Client: My target is a bacterial MOSC domain-containing protein: MASVTHLHLAPLHKAGLTEVTEVLAVEGAGLEGDRYLGTTRNVTVVAKGELDEAADRLGYPIPAGATRRNITVDADRLPRTTGALIHLGEAVLSVWRDCPPCERMYQTVGPGAREALEGRAGIAAQVVKGGLIRVGDPVRFEPDPGDM

My starting antibody Fv is: VH: EVQLQESGPSLVKPSQTLSLTCSVTGDSITSYGWSWIRKFPGNKLEYMGYISFLGGTYYHPSLKSRISITRDTSKNQYYLQLNSVTTEDTATYYCASGVTNVWGAGTTVTVSS VL: DIVLTQSPATLSVTPGDSVSLSCRASQSVSGEMHWYQQKSHESPRLLIKYASKLQSGIPSRFSGSGSGTDFTLSINSVETEDFGMYFCQQLYFPDMTFGGGTKLEIK

In silico complex, binder last:
Amino acid sequence: MASVTHLHLAPLHKAGLTEVTEVLAVEGAGLEGDRYLGTTRNVTVVAKGELDEAADRLGYPIPAGATRRNITVDADRLPRTTGALIHLGEAVLSVWRDCPPCERMYQTVGPGAREALEGRAGIAAQVVKGGLIRVGDPVRFEPDPGDM
Amino acid sequence: EVQLQESGPSLVKPSQTLSLTCSVTGDSITSYGWSWIRKFPGNKLEYMGYISFLGGTYYHPSLKSRISITRDTSKNQYYLQLNSVTTEDTATYYCASGVTNVWGAGTTVTVSS
Amino acid sequence: DIVLTQSPATLSVTPGDSVSLSCRASQSVSGEMHWYQQKSHESPRLLIKYASKLQSGIPSRFSGSGSGTDFTLSINSVETEDFGMYFCQQLYFPDMTFGGGTKLEIK
């Protein structure tokens, strides 16, 4: 059973991320305290298993905050099919699409990161059921992810 | 399943260069990054550095002036060179895949006159 | 430079005992801690990634916990094959530091 391992928010007036232990997901809006609150498809999720694969190619580790993704889960992989559901504590997200690595992520992770993280840099989603998400909360996929 | 095997001399004289080879089987060397780690007498482990799947390297700062990690993709091997060795470099040397997931059997190198 | 302090240095137990091994980091490493076992004349074996993710093929009597600076490896009902050295490794900082190890030995 996968669980939430890390939560990071991007404050409105700062470039860096803030690590938190819980966050309120707001249906149709995103994560409370995140600067993207109120936009569509604005919550990002990354799997430690996919990061582990990327790190194994790089030869150096990728800490959870270095990806700049909101929610880190200890699953081996994430669903990338649009409309797939991710249950995170009380909240439910609906997958929009793959999140390709960007220049900012390349700068925070390190050399070779763009190549290593392709297809492994997480997904973007929207909140379809609001509620509290906590580090340690169970994660369930619907349907279960196949690596397609 | 990746398998790693270290090879090289068991005895090296002070001031010489220690050269080790890691032979990789079970996957292509371009699929992963690859590390060198050493274990000193007294059971202390030291991470030495890596070479990435693209050939980029990182060296621990304490070794940066003396260490070189290279690879030969046609032989599916990667290499450690440690220059100007002293008796303090006596250790068991391991190669490892990824972020130290799978380790070779290790090879003991003694630096002595 | 980050320092990982493992305690105790040596732990003497009887098979069947349950034990906990400590690893403390001088700075927060978030959840980025791995645990290894090394038996005599063998190479290190990865037991746990990311503080708590048990690796495939590792017995369920092994478990890990912790975050930030304090981490624990637990072994429920130690078996004779479990005696040996245990190392923690942080992966948050690029130097990928190892702890000094805990020797688990028969009482």

How does it sit?

Consultant: The structures and binding effects here all come from computation, not measurement. Numbering runs sequentially along each chain; antibody residues are marked heavy or light, and the rest are the target's.

The heavy loops grip a helix ending in D56, R57 and L58, and the following loop through G59 and Y60. Heavy F53 also reaches E115 and A116. The light chain covers P61 and P63 and forms salt bridges with K48, D52 and D76.

Client: How would you classify the first trial, heavy Y32K?

Consultant: As affinity-enhancing in the prediction, so it becomes the parent sequence. The tyrosine rests against D56, whereas lysine only grazes D56 and R57. Positive charge may suit this acidic neighbourhood, but the contacts don't explain the gain.

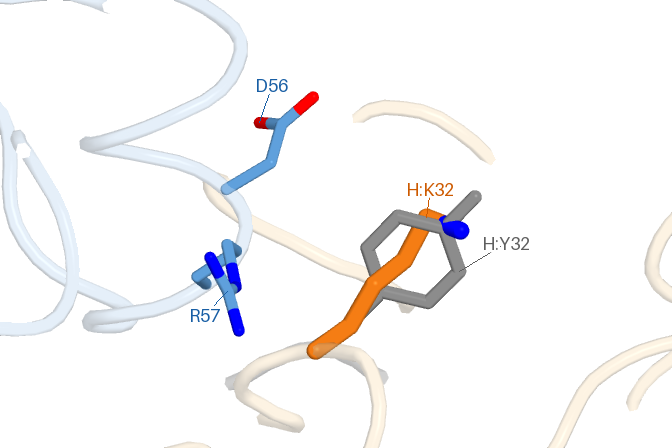
Heavy Y32K near D56 and R57, with the old side chain gray, the new one orange and target residues blue. Here and below, any dashes link polar atoms that lie close in one sampled model; a bond that most other predictions lack is treated as absent in the text.

Client: Would you keep or drop heavy Y50K with heavy F53K?

Consultant: Drop them; predicted binding suffers badly. Heavy Y50 covers G59 and Y60, and heavy F53 lies against R57, L58, E115 and A116. With lysines, no reliable pose emerges. Losing aromatic packing is a plausible cause, though neither mutation is isolated.

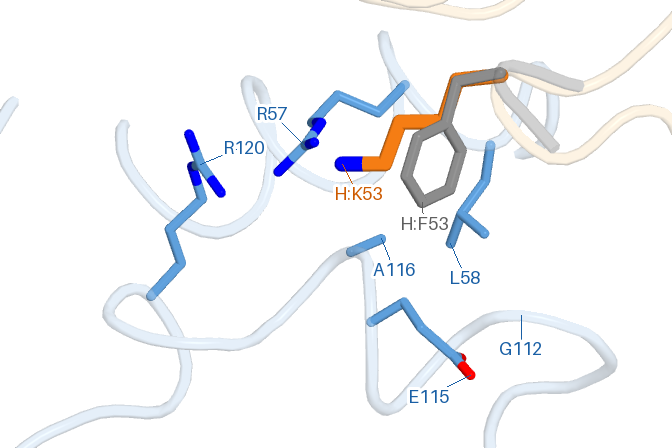
Heavy F53K overlaid on the parent's pose, near R57, L58, E115 and A116.

Client: Which way does binding move with heavy G56Y, heavy V99T and light P94K?

Consultant: Upward, by prediction, and all three carry forward. Heavy Y56 reaches P111 and G112, and light K94 leans on Y60, both from previously idle positions. Heavy T99 keeps valine's contacts with A55 and Y60 but loses the others. The broader footprint may help, but this trial cannot divide the credit.

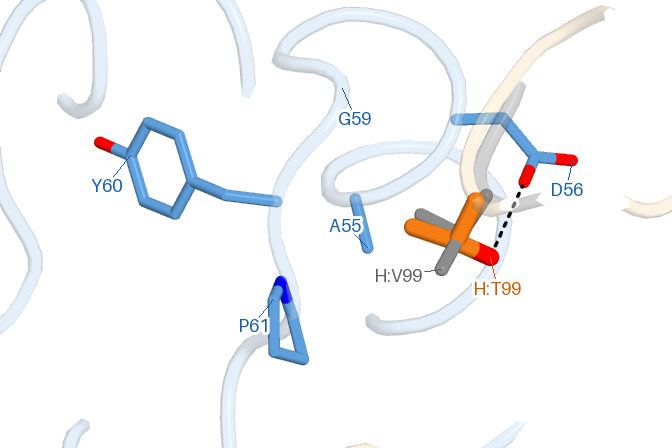
Heavy V99T beside A55, D56, G59, Y60 and P61.

Client: Suppose we introduce heavy G33A and light D95P?

Consultant: Binding would likely improve, and both join the parent sequence. Alanine keeps glycine's backbone hydrogen bonds to D56 and R57, while light 95 stays off the target. Heavy T99 gains a backbone bond to D56 and contact with G59, though some contacts elsewhere disappear. Both mutations restrict backbone motion, which may steady the loops.

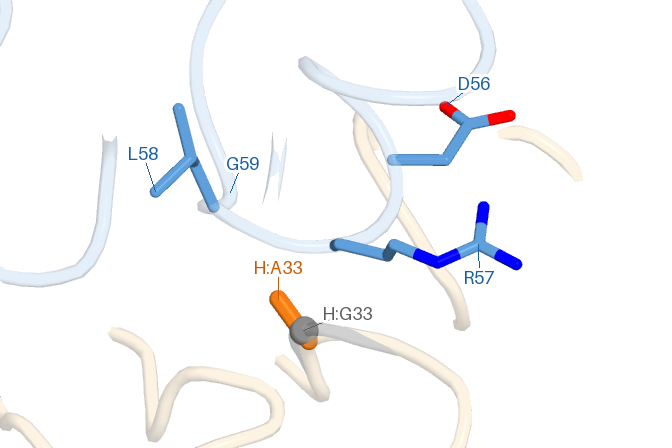
Heavy G33A beside D56, R57, L58 and G59.

Client: Do heavy N101K, light G31E and light K53T reinforce the interaction?

Consultant: No, it is likely left as is, and the parent stays. Heavy 101 trades a hydrogen bond with D56 for salt bridges to D52 and D56, and light E31 newly reaches H6 and K48. However, light 53 gives up its bridge to D76, and light K49 its bridge to D56. Gains and losses seem to cancel.

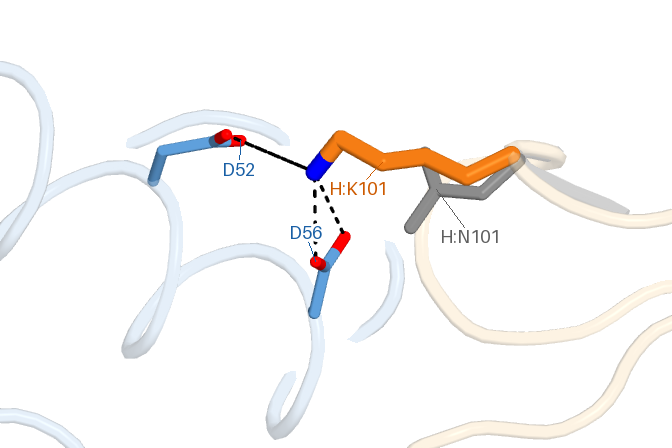
Heavy N101K beside D52 and D56.

Client: Is heavy A33K with heavy T99R an improvement on the parent sequence?

Consultant: No, it is predicted to be a big step backward, with no dependable pose. Heavy A33 bonds to the target's backbone, and heavy T99 nestles against A55, G59 and Y60 while hydrogen-bonding to D56. Long side chains probably cannot fit this close, even with an acid nearby.

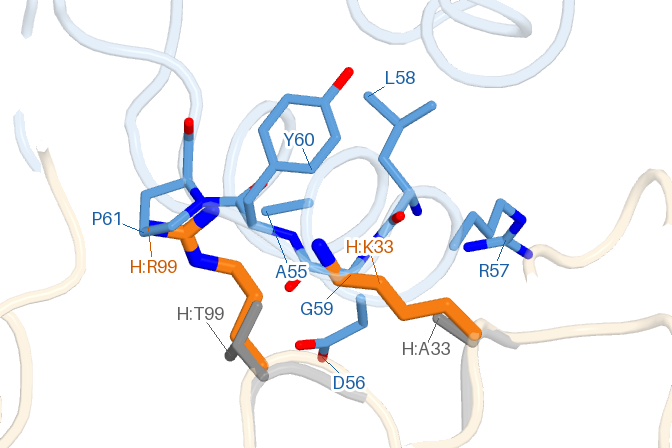
Heavy T99R and heavy A33K overlaid on the parent's pose, along the stretch from A55 to P61.

Client: How would you classify heavy T99G alone?

Consultant: As strongly affinity-reducing in the model. Threonine's packing and its hydrogen bonds to D56 vanish, leaving glycine just brushing that residue. This spot apparently needs filling, and glycine may also loosen the loop.

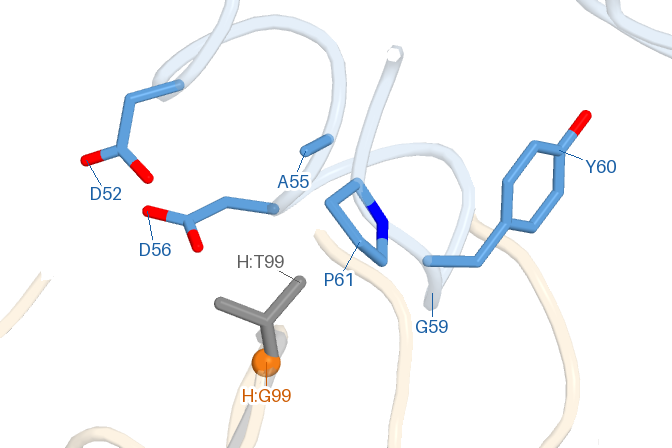
Heavy T99G near A55, D56, G59 and Y60.

Client: Keep or drop heavy N101K, light E32F and light S52T?

Consultant: Either way; predicted binding doesn't shift, so the parent stands. Light 32 exchanges its salt bridge with K48 for nonpolar contact with P61, I62 and P63. Heavy K101 again bridges D52 and D56 as light K49 loses D56, suggesting the lysines compete. Light 52 stays clear of the target.

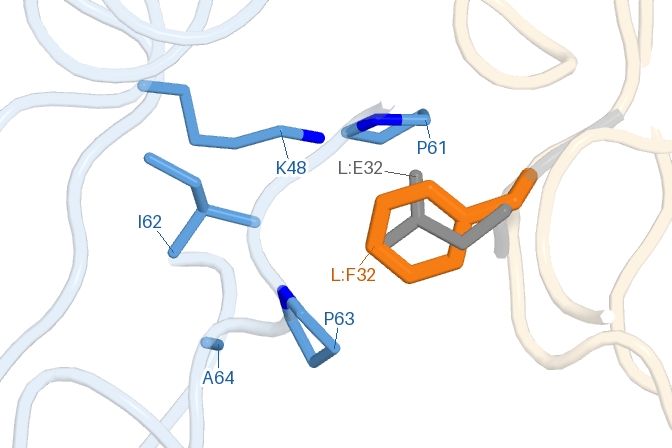
Light E32F near K48, P61, I62 and P63.

Client: Which direction with just heavy N101K and light E32F?

Consultant: No directional change is predicted, and they are not retained. The same exchanges recur, and light Y50 again loses touch with K48. The mutation at light 52 evidently matters little, and the new contacts appear merely to replace old ones.

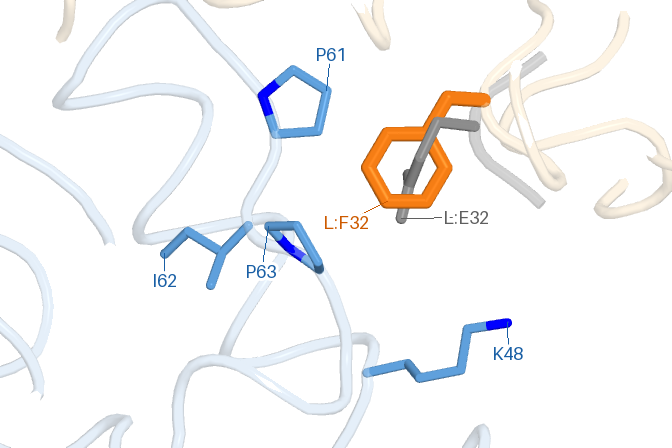
Light E32F beside K48 and the stretch from P61 to P63.

Client: What would happen with light G31E alone?

Consultant: Probably little change in predicted binding, so glycine stays. Glutamate adds a hydrogen bond to H6 where glycine has no steady partner. Such a peripheral bond may be worth little more than the bonds to water it replaces.

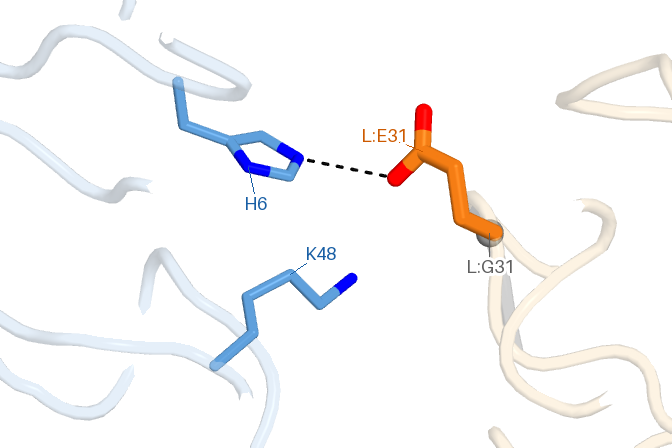
Light G31E near H6 and K48.

Client: Is the interaction reinforced by light K49Q, light L91M and light Y92I?

Consultant: No, it is predicted to be severely undermined. The original residues bridge D52 and D56 and cover P61 and P63. The variant sits differently, with the replacements near E103, P111 and R114 respectively. The original trio probably helps orient the antibody, though individual roles remain unresolved.

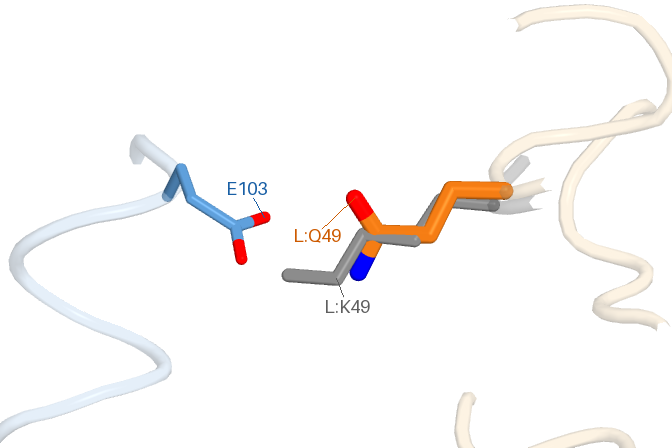
Light K49Q near E103, with the parent overlaid on the variant's pose.

Client: Do heavy Y50R, heavy G98L and light Y92G improve on the parent?

Consultant: No, the prediction is far worse. Arginine retains tyrosine's contacts with G59 and Y60 and adds a bond to the L58 backbone. But light 92 loses P63, heavy 98 loses its faint contacts, and backbone bonds from heavy A33 to R57 and heavy T99 to D56 disappear. Leucine may distort the central loop, but any of the three could be responsible.

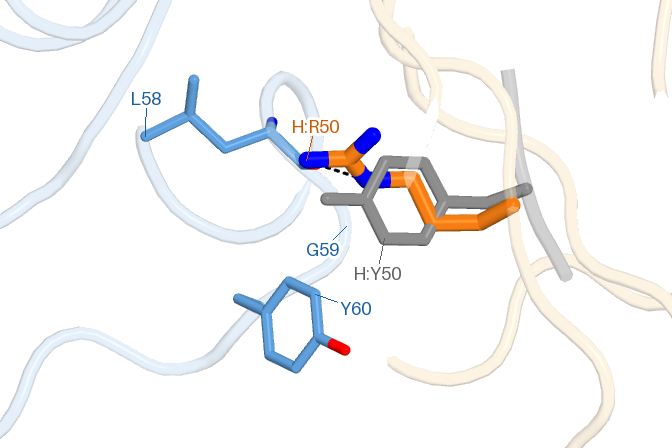
Heavy Y50R beside L58, G59 and Y60.

Client: How would you classify heavy T99V, restoring the starting residue?

Consultant: As sharply affinity-reducing, by prediction. Valine has nearly threonine's shape and preserves the packing and backbone bond, but lacks the hydroxyl that bonds to D56. Light K49 also loses its bridge to D56. In this parent, the hydroxyl seems to organize a polar network around that acid.

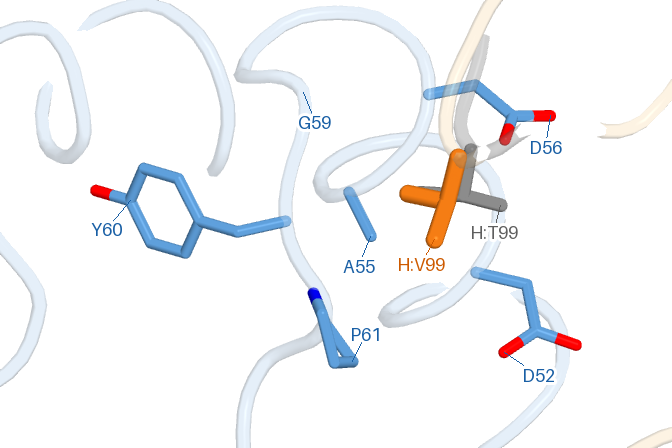
Heavy T99V near D52, A55, D56, G59 and Y60.

Client: Would you keep heavy W34R?

Consultant: Drop it; modelled binding suffers. Neither residue has a steady target contact, yet heavy T99 loses touch with G59. The tryptophan probably supports the loops from within the antibody, where a charge would be poorly tolerated.

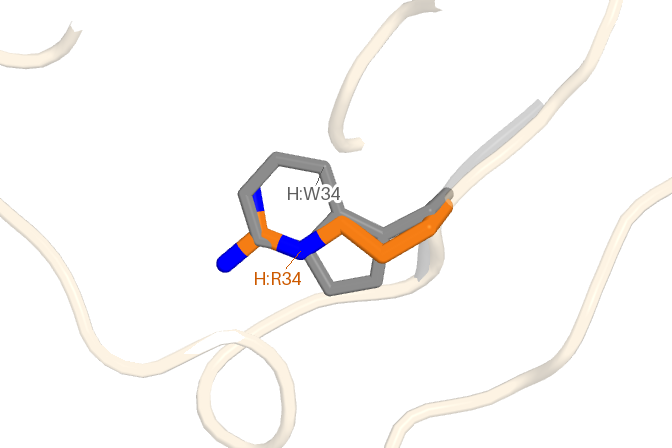
Heavy W34R, with no target residue close enough to draw.

Client: Which way does binding go with heavy N101K, light E32F and light M96F?

Consultant: Neither way, in the prediction, so the parent remains. The first two repeat their earlier exchanges, and light F96 presses on Y60, which methionine only skims. Meanwhile, the bridges from light K49 to D56 and light K53 to D76 lapse, possibly offsetting the extra packing.

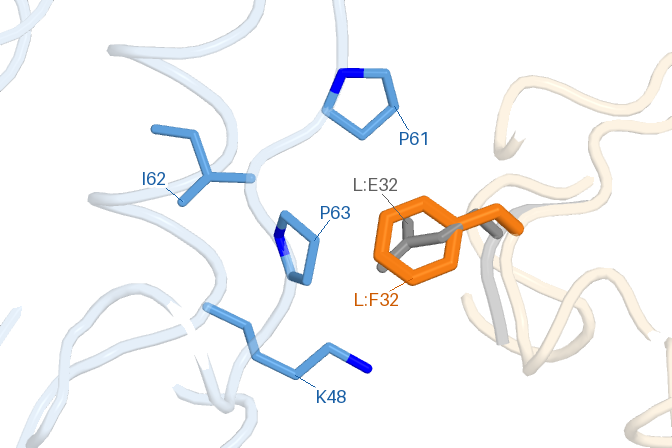
Light E32F with K48, P61, I62 and P63.

Client: Suppose we introduce heavy S31Q, heavy F53Q and heavy T99W?

Consultant: Binding would probably weaken greatly, and no trustworthy pose appears. Heavy S31 only brushes R57, but heavy F53 covers R57, E115 and A116, and heavy T99 bonds to D56. Losing that ring and crowding the threonine's site are the likelier causes, though neither is tested alone.

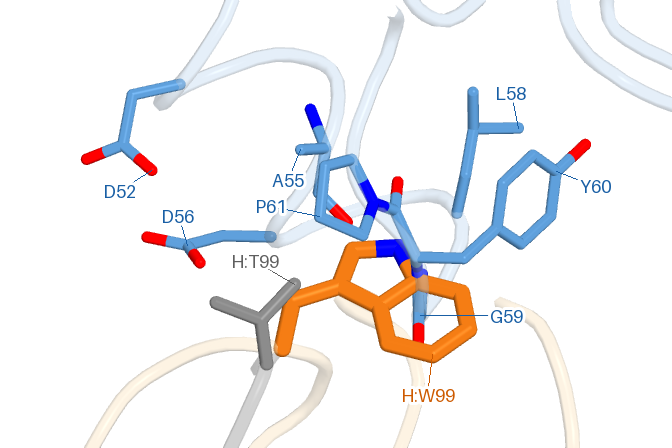
Heavy T99W overlaid on the parent's pose, near A55, D56, G59 and Y60.

Client: Which design is best overall?

Consultant: The parent sequence from the fourth trial: VH: EVQLQESGPSLVKPSQTLSLTCSVTGDSITSKAWSWIRKFPGNKLEYMGYISFLGYTYYHPSLKSRISITRDTSKNQYYLQLNSVTTEDTATYYCASGTTNVWGAGTTVTVSS VL: DIVLTQSPATLSVTPGDSVSLSCRASQSVSGEMHWYQQKSHESPRLLIKYASKLQSGIPSRFSGSGSGTDFTLSINSVETEDFGMYFCQQLYFKPMTFGGGTKLEIK

It carries heavy Y32K, G33A, G56Y and V99T, plus light P94K and D95P. Its predicted binding is far better than the start's, and its modelled interface is confident.

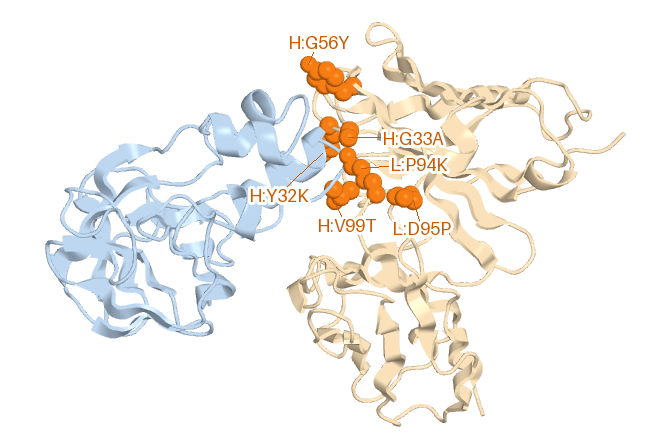
The final complex, with the target pale blue, the antibody pale orange and side chains differing from the start as orange spheres.

Client: So what does this target want from a binder?

Consultant: The predictions favor a close fit around D56 through Y60. The clearest preference is threonine at heavy 99, compact and able to hydrogen-bond to D56. Lysine is preferred to tyrosine at heavy 32, and heavy W34 is worth preserving as support.

Evidence from grouped mutations favors a small residue at heavy 33, aromatics at heavy 50, 53 and 56, and light K94 against Y60. It also supports keeping positive light K49 beside D52 and D56, with light L91 and Y92 covering the prolines.

Avoid glycine or valine at heavy 99, and be wary of bulk at heavy 33, 98 or 99 and of replacing interface aromatics with charges. Extra peripheral bonds, or salt bridges that displace existing ones, bring no predicted gain.